# A minibinder for ClpS, one round of substitutions at a time

The target was ClpS, the ATP-dependent Clp protease adapter protein.

Target sequence: MGVMSIALPDVDREVQQRESPEHPAVWQTVVWNDPVNLMSYVVHVFRSYFGFSTDRATALMMDVHERGHAVVAEGPREQMELHAQAMHDYGLWATVRRIPR

Starting binder sequence: HLSPKEAADKAEEQKAIDALIVELQKLAVRLHKSQEALKPMGDEKLKKRVKDAIEHLEKEGFKLIINPTVEQLEKLVAETKAEADAIEKAIN

In silico complex, binder last:
Amino acid sequence: MGVMSIALPDVDREVQQRESPEHPAVWQTVVWNDPVNLMSYVVHVFRSYFGFSTDRATALMMDVHERGHAVVAEGPREQMELHAQAMHDYGLWATVRRIPR
Amino acid sequence: HLSPKEAADKAEEQKAIDALIVELQKLAVRLHKSQEALKPMGDEKLKKRVKDAIEHLEKEGFKLIINPTVEQLEKLVAETKAEADAIEKAIN
């Protein structure tokens, strides 16, 4: 999400948009392992919510199972927070983090 | 290359598969709740029964991640539901 703040005079508007499309802040939604959730259910959620192929959803689920977590989405902070909330609604554990630069 | 009818049949089958996976997850939650309820109790036989049910569900569910059939899922759901029901009844 770029900075589209309340505009100062027209000259300053372009400066305020400088952070936008080329170098937006990038955030991730990270899903964490949880022993209650079946592997097949995690695959189902990834396919149903994110529209992933079975192969991609399975690979991400294996990351959750084997590595303890997987990055399932990247983008603006508010969208990643909505994704994390959706994961919680499905009963999965998820957090949002900013990608290091 | 699927006809429109064949595509609709496959979509309906996938919808049934998805619903059964959700049912299995609900059963997994029920078994874990029973396991938590049993922790302060001294019924070691029932504790083992719920542990075995969870392990069975996890093991069989893992086999069904790739291309499960409705029949395979229905069988696992029915088995797991019967066991979850029996365990819950025995707790009360």
């Amino acid at each position: 999400m770029g900075v589209m703040s309340i505009a100062l005079p027209d000259v300053d508007r372009e400066v305020q948009q400088r952070e936008s499309p080329e170098h937006p802040a990038v955030w991730q939604t990270v899903v964490w392992n949880d022993p209650v959730n079946l592997m097949s259910y995690v695959v189902h959620v990834f396919r149903s919510y994110f529209g992933f192929s079975t192969d991609r959803a399975t690979a991400l689920m294996m990351d959750v199972h084997e590595r303890g977590h997987a990055v399932v989405a990247e983008g603006p902070r508010e969208q990643m927070e909505l994704h994390a909330q959706a994961m919680h609604d499905y009963g999965l554990w998820a957090t949002v983090r900013r990608i290091p630069r | 290359h699927l006809s429109p009818k064949e595509a609709a049949d496959k979509a309906e089958e996938q919808k049934a598969i998805d619903a059964l996976i959700v049912e299995l997850q609900k059963l997994a939650v029920r078994l874990h709740k029973s396991q938590e309820a049993l922790k302060p109790m001294g019924d070691e036989k029932l504790k083992k029964r719920v542990k075995d049910a969870i392990e069975h569900l996890e093991k069989e569910g893992f086999k069904l991640i790739i291309n499960p059939t409705v029949e395979q899922l229905e069988k696992l759901v029915a088995e797991t539901k019967a066991e979850a029901d029996a365990i819950e009844k025995a707790i009360n």

Every structure and every outcome in what follows came out of a computer model, and no experiment has checked any of them.

1. The first step combined Asp18Thr, Val22Gln, Leu24Val and Leu57His. We scored the variant, and the predicted verdict was detrimental, by a wide margin. In the baseline, the binder's Asp18 and Val22, both on helix 1, packed against the target's His44. Leu24 grazed the target's Leu38, and Leu57 on helix 2 packed firmly against that same leucine. The model found no dependable placement for the variant, so its new contacts could not be read. One likely factor was polarity, since Gln22 and His57 put polar groups where greasy side chains had been, but four changes together cannot be separated. The baseline stayed as it was.

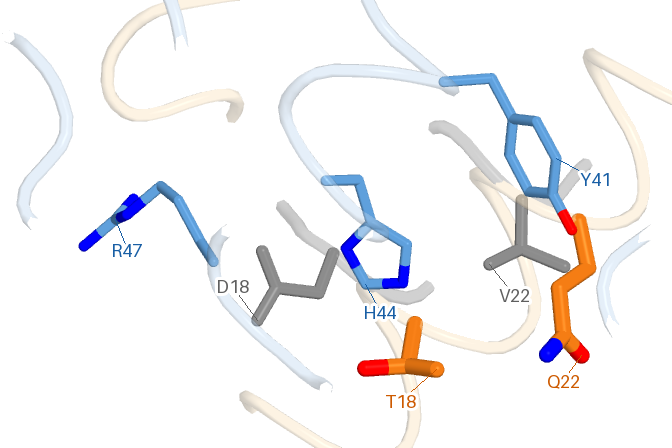
Close-up of Asp18Thr and Val22Gln, with the old side chains in gray, the new ones in orange and the target's Tyr41, His44 and Arg47 in blue. Dashes in these pictures mark polar contacts in a single prediction; the text follows the consensus of the predictions, so the two can differ.

2. Next came Gln14Met with Ala28Leu, both on helix 1: predicted to be a much worse binder. Gln14 had only skimmed the target's Arg47. Ala28 sat closer in, its small side chain resting against the target's Leu38. The variant again had no trustworthy pose. Leucine is much bulkier than alanine, so crowding at position 28 was a reasonable suspicion, though this pair could not prove it. The baseline was unchanged.

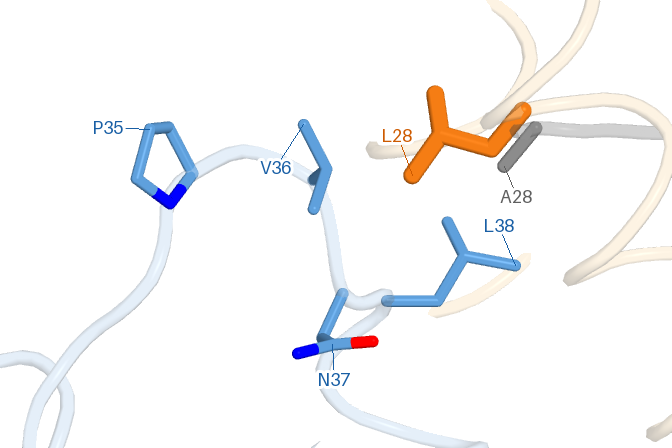
Close-up of Ala28Leu beside the target's Pro35, Val36, Asn37 and Leu38.

3. The third step took Gln25Val and Ile65His. With the binder carrying both, its engagement with the target was predicted to be badly impaired. Gln25, on helix 1, had been doing several jobs: its side chain hydrogen-bonded to the target's Asn37 and to the backbone of Leu38, and it packed on Asn37 and Tyr41. Ile65, in the loop after helix 2, covered the target's Met39 and Ser40. Valine cannot make side-chain hydrogen bonds, which probably hurt, while histidine brought polarity to a greasy contact. The two effects were not separated, and no reliable pose emerged. The baseline held.

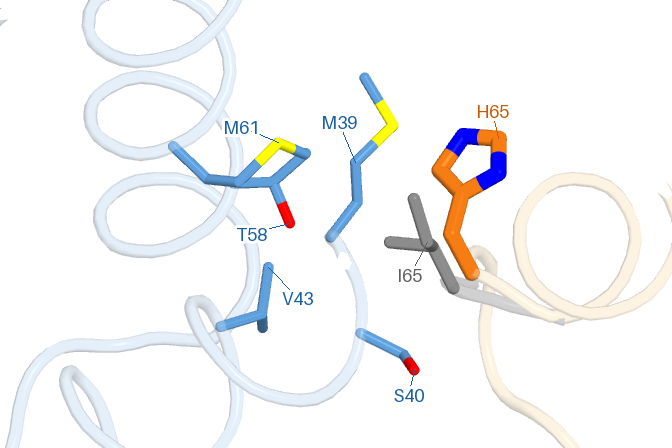
Close-up of Ile65His, the variant laid onto the earlier design's pose, with the target's Met39, Ser40, Val43, Thr58 and Met61.

4. This step was a single substitution, Gly61Thr, near the end of helix 2. Binding to the target was what we examined, and the model's answer was a large gain over the baseline. Gly61 had lightly touched the target's Ser40. Thr61 still touched it lightly and added an equally light contact with Leu38. Threonine has a side chain where glycine has none, which may explain the extra reach, but such faint contacts do not account for so large a predicted gain. Thr61 was carried forward into the baseline.

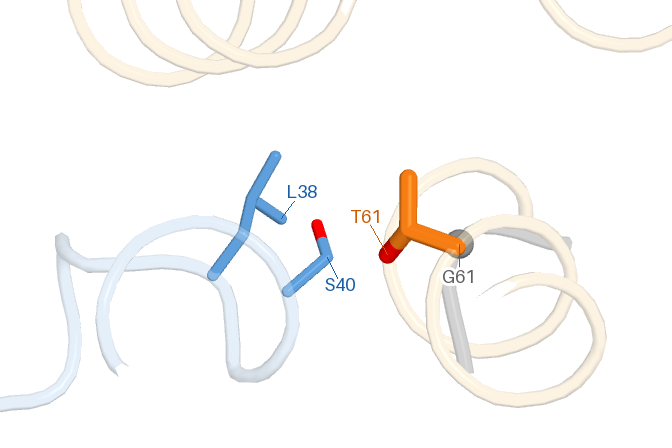
Close-up of Gly61Thr beside the target's Leu38 and Ser40.

5. Four substitutions came together here: Val22Leu, Leu24Phe, His32Phe and Leu57Phe. Predicted binding, given this set, dropped sharply. Val22 had packed on the target's His44, while Leu57 packed on Leu38 and Leu24 brushed it. His32, further along helix 1, had packed on the target's Val36 and hydrogen-bonded through its side chain to the backbone of Pro35. All four replacements were larger than most of what they replaced, and phenylalanine could not supply His32's hydrogen bond. Excess bulk was the likeliest common thread, but no confident structure was available to show it. The baseline stayed put.

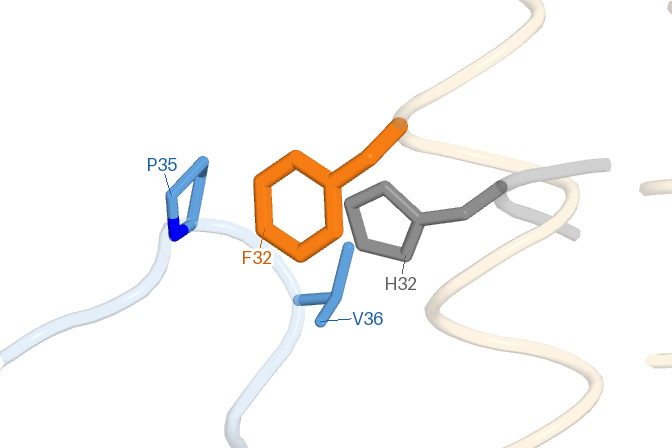
Close-up of His32Phe beside the target's Pro35 and Val36.

6. Then came Gln25Asn with Leu57Val, and the predicted affinity showed a plain gain. Asn25 kept both side-chain hydrogen bonds, to the target's Asn37 and to the backbone of Leu38, and still packed on Tyr41, though no longer on Asn37. Val57 kept its packing on Leu38. Nearby, Leu24 now packed properly on Leu38, and Val29 on Val36. Both new side chains were shorter versions of the same chemistry, which perhaps let the helices settle closer. Which of the two mattered more was not resolved. Both joined the baseline.

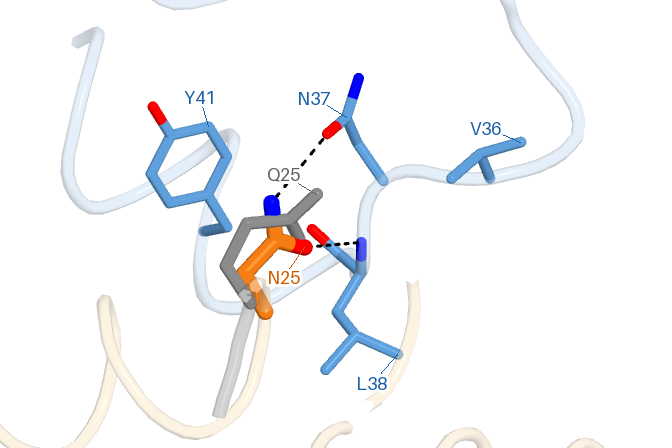
Close-up of Gln25Asn beside the target's Val36, Asn37, Leu38 and Tyr41.

7. His32Ser was tested alone. We scored the variant, and the predicted verdict was detrimental, to a moderate degree. His32 had packed on the target's Val36 while its side chain hydrogen-bonded to the backbone of Pro35. Ser32 still packed on Val36, but the hydrogen bond was gone. Serine is polar too, yet much smaller, so it probably could not reach as far. Because nothing else changed, this loss belonged to position 32. The baseline kept its histidine.

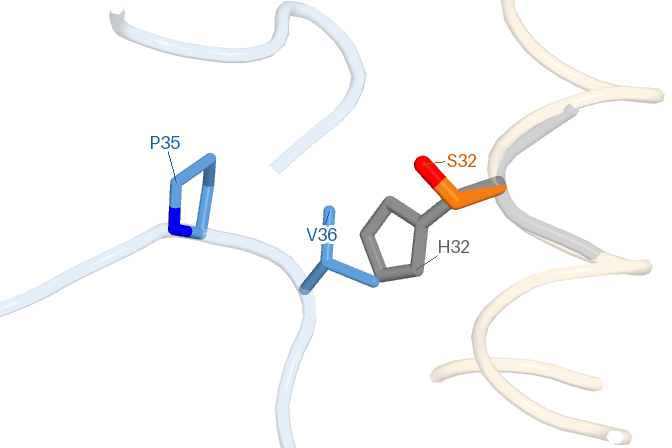
Close-up of His32Ser beside the target's Pro35 and Val36.

8. Glu88Arg, on helix 3: no real change in predicted binding. Neither the glutamate nor the arginine had a lasting contact with the target. This was a full reversal of charge, and its small effect was most simply put down to distance from the interface. The baseline kept Glu88.

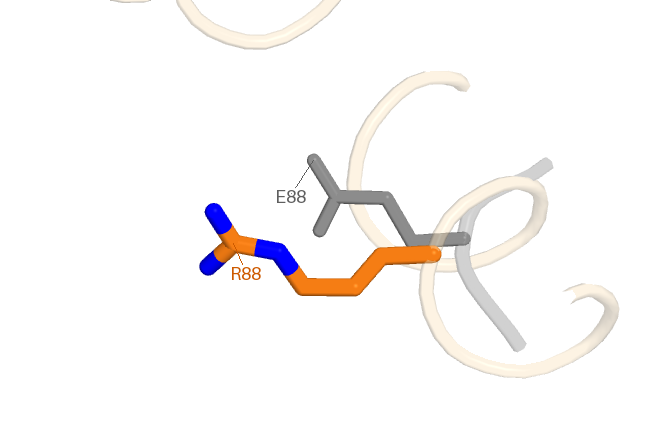
Close-up of Glu88Arg, with no target residue near enough to be drawn.

9. The next set was Asp18Asn, Glu58Arg, Phe62Tyr and Ile65Asn. With the binder carrying all four, its engagement with the target was predicted to be severely impaired. Asp18 had packed on the target's His44, and Glu58, on helix 2, had grazed Pro35 and Leu38. Phe62 had packed on the target's Met39 and Met62, and Ile65 on Ser40. The new pose was too uncertain to read. Two acidic groups had been lost and a greasy loop residue had turned polar; either could plausibly have done the harm, and the step did not say which. The baseline was retained.

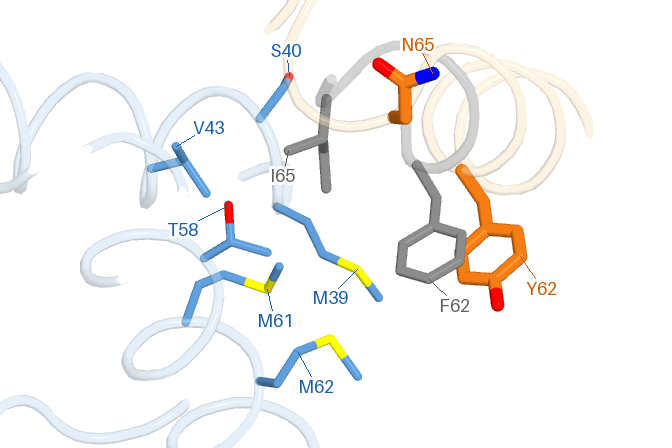
Close-up of Phe62Tyr and Ile65Asn, the variant laid onto the earlier design's pose, with the target's Met39, Ser40, Val43, Thr58, Met61 and Met62.

10. Met41Arg, in the loop between helices 1 and 2, came with Asp52Glu on helix 2. Binding to the target was examined, and the prediction was near parity with the baseline. None of the four side chains involved, old or new, held a steady contact with the target. Asp52Glu kept its charge and Met41Arg added one, but both apparently sat too far away for that to count. The baseline did not move.

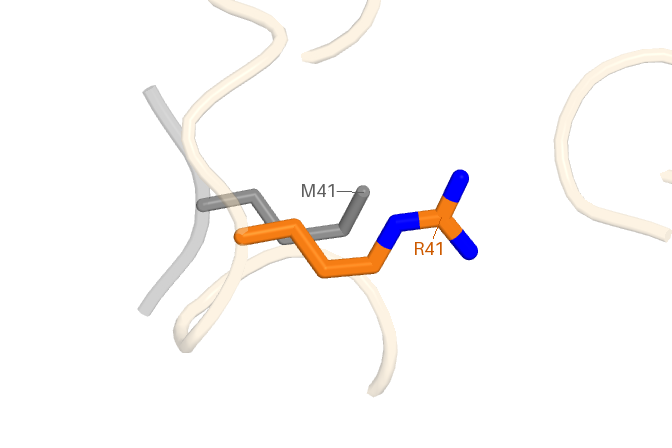
Close-up of Met41Arg, with no target residue near enough to be drawn.

11. Here Phe62Tyr returned, this time with Ile66Asn in the loop. Predicted binding stayed about level. Tyr62 kept its packing on the target's Met39 but lost Met62. Asn66 still brushed Thr58 but no longer Thr54. Meanwhile, the neighboring Ile65 picked up packing on Met39 and Val43, which may have balanced the books. Tyrosine is aromatic like phenylalanine, so a mild effect was unsurprising. It also suggested that Phe62Tyr was not the main fault in the ninth step. The baseline kept Phe62 and Ile66.

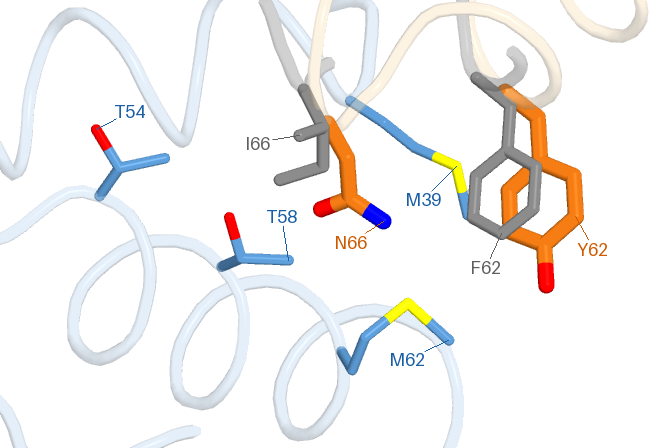
Close-up of Phe62Tyr and Ile66Asn beside the target's Met39, Thr54, Thr58 and Met62.

12. Asn92Gln changed the binder's last residue, and the predicted affinity was roughly at parity. Neither side chain touched the target steadily. The model did show Ile21, far away on helix 1, losing its packing on the target's His44, a shift the substitution itself does not explain. Asparagine and glutamine share the same polar group and differ only in length, so little change was to be expected. The baseline kept Asn92.

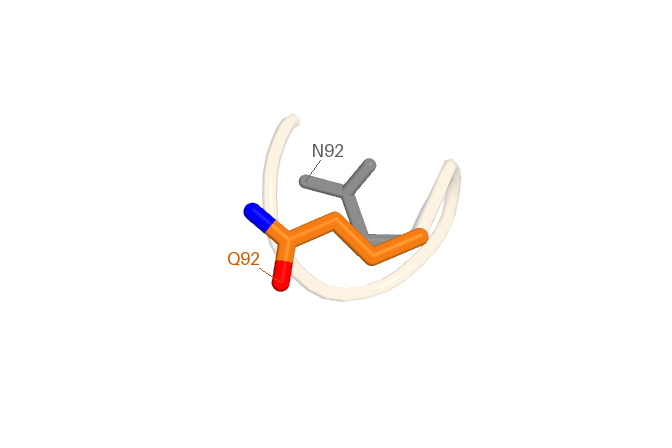
Close-up of Asn92Gln, with no target residue near enough to be drawn.

13. Ala28Leu came back, now on its own. We scored the variant, and the predicted verdict was detrimental, again by a wide margin. This time the pose could be read. Leu28 packed on the target's Leu38, as Ala28 had, and on Asn37 as well, and Thr61 gained packing on Leu38. Around it, though, Ile21 lost His44, Leu24 lost Leu38 and Val29 lost Val36. The larger side chain had probably pushed helix 1 out of its close fit, gaining locally and losing along its length. The baseline kept Ala28.

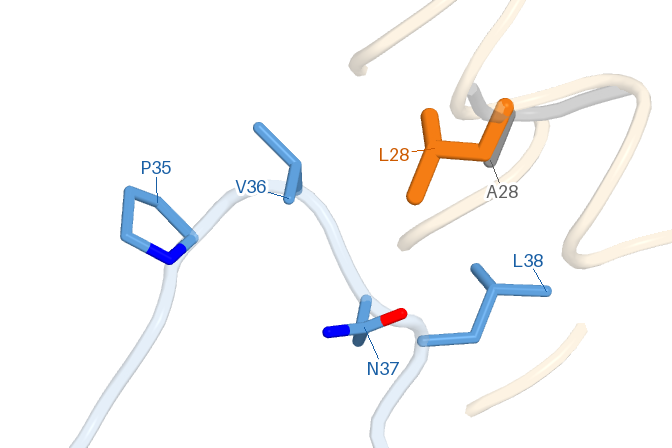
Close-up of Ala28Leu in the later baseline, beside the target's Pro35, Val36, Asn37 and Leu38.

14. Four substitutions followed: Ala7Leu, Thr61Ser, Phe62Ala and Ala78Glu. Together they made a better binder, by prediction. Positions 7 and 78, on helices 1 and 3, had no steady contact with the target before or after. Ser61 kept the same faint touches on Leu38 and Ser40. Ala62 gave up most of the packing that Phe62 had made on Met39 and Met62, while Ile65 gained Met39 and Val43. Removing the big aromatic ring may have made room for Ile65, but the credit cannot be divided. All four entered the baseline.

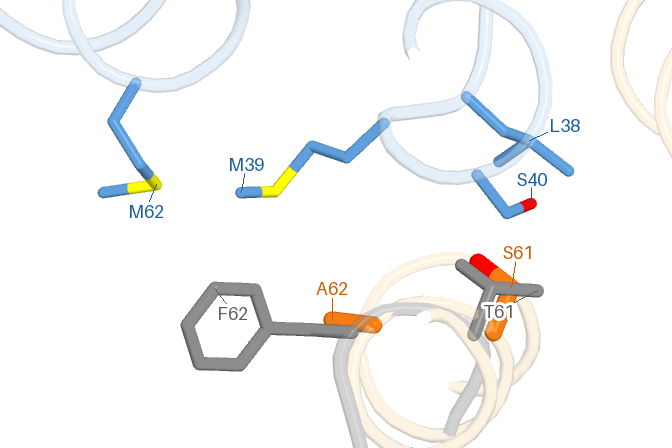
Close-up of Thr61Ser and Phe62Ala beside the target's Leu38, Met39, Ser40 and Met62.

15. The set here was Gln14Gly, Val22Asn, Ala28Ile and Ser61Lys. With the binder carrying it, engagement with the target was predicted to be greatly impaired. Gln14 had merely skimmed Arg47, Val22 had packed on His44, Ala28 on Leu38, and Ser61 had lightly touched Leu38 and Ser40. No dependable pose was left to compare. The added bulk at position 28 was a fair suspect, given what leucine had done there alone, but polar Asn22 and charged Lys61 could have contributed. The baseline was kept.

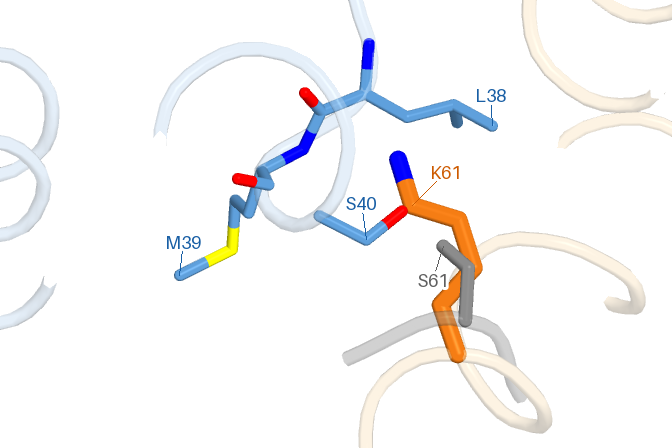
Close-up of Ser61Lys, the variant laid onto the earlier design's pose, with the target's Leu38, Met39 and Ser40.

16. Leu24Phe and Val29Ala, both on helix 1, came next. Binding to the target was examined, and the prediction was a moderate loss relative to the baseline. Phe24 still packed on Leu38, but Ala29 only grazed Val36, where Val29 had packed. Ser61 gained packing on Leu38 and side-chain hydrogen bonds to the backbone of Met39 and Ser40, yet Val57 lost Leu38 and Ile65 lost Ser40. Alanine is smaller than valine, which likely explains the weaker hold on Val36. The new hydrogen bonds did not rescue the prediction. The baseline stayed.

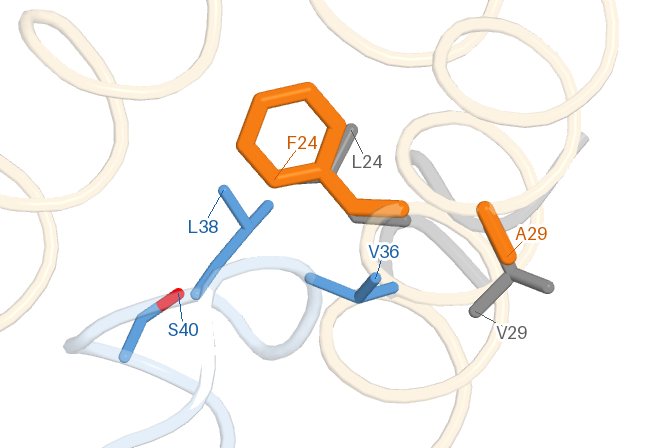
Close-up of Leu24Phe and Val29Ala beside the target's Val36, Leu38 and Ser40.

17. This step joined Asn25His, Ala28His, His32Phe and Ile65Val. Predicted binding dropped, though not drastically. His25 packed on Asn37 and Tyr41 but lost both of Asn25's hydrogen bonds. His28 gained one, from its side chain to the backbone of Val36, and packed on Val36 and Leu38. Phe32 kept Val36 but lost the bond to the backbone of Pro35. Val65 exchanged Val43 for Met61, and Val57 let go of Leu38, while Glu58, Ser61 and Ile66 picked up packing. Lost polar pairing at positions 25 and 32 probably outweighed the gains. The baseline remained.

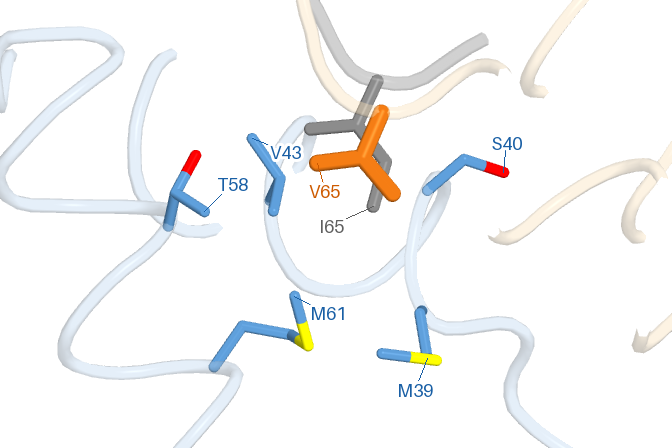
Close-up of Ile65Val beside the target's Met39, Ser40, Val43, Thr58 and Met61.

18. Last came Ile21Leu, Leu24Val, Ala28Ile and Ile65Leu, and the predicted affinity showed a moderate loss. Leu21 kept His44 but lost Ser40 and Tyr41. Val24 and Ile28 both still packed on Leu38, as did Ser61 now. Leu65 traded Val43 for Met61, and His32 lost its hydrogen bond to the backbone of Pro35. All four changes swapped one greasy side chain for another, so the trouble was presumably shape and size rather than polarity. The baseline was not replaced.

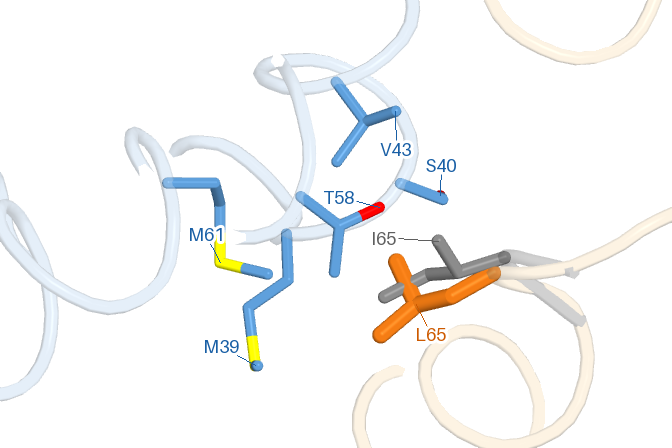
Close-up of Ile65Leu beside the target's Met39, Ser40, Val43, Thr58 and Met61.

The overall best was therefore the baseline set in the fourteenth step, predicted to bind far better than the starting design. It carried Ala7Leu, Gln25Asn, Leu57Val, Gly61Ser, Phe62Ala and Ala78Glu.

Final binder sequence: HLSPKELADKAEEQKAIDALIVELNKLAVRLHKSQEALKPMGDEKLKKRVKDAIEHVEKESAKLIINPTVEQLEKLVEETKAEADAIEKAIN

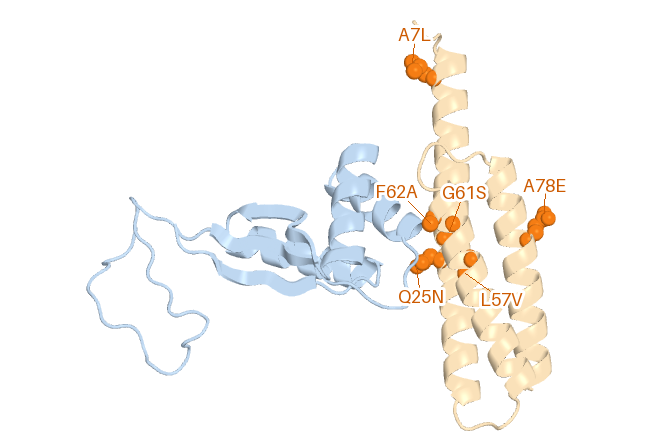
The whole final complex, with the target in pale blue, the binder in pale orange and the side chains that differ from the start as orange spheres.

What, then, did this target want from a binder? The predictions favored a helix 1 that lies close along the target's Val36 to His44. Position 28 should stay small: leucine alone cost a great deal, and every set with a larger residue there lost. Position 32 favored histidine, whose side chain reached the backbone of Pro35; serine alone was worse. Position 25 favored a side-chain amide, with asparagine in the best design, while valine and histidine appeared only in losing sets.

Around these, the predictions favored greasy side chains of moderate size: isoleucine at 21, valine at 22 and 29, leucine at 24 and valine at 57. Asp18 suited His44, perhaps through its charge. Isoleucine at 65 did best against Met39, Ser40 and Val43. These preferences are less certain, because the alternatives were always tried in company.

Position 61 favored a small hydroxyl side chain over glycine, though lysine there came with a large loss in a mixed set. Position 62 did not need its aromatic ring. Sites away from the target, such as 41, 52, 88 and 92, offered little. Above all, the predictions advise against adding bulk at position 28 or giving up the hydrogen bond made by His32.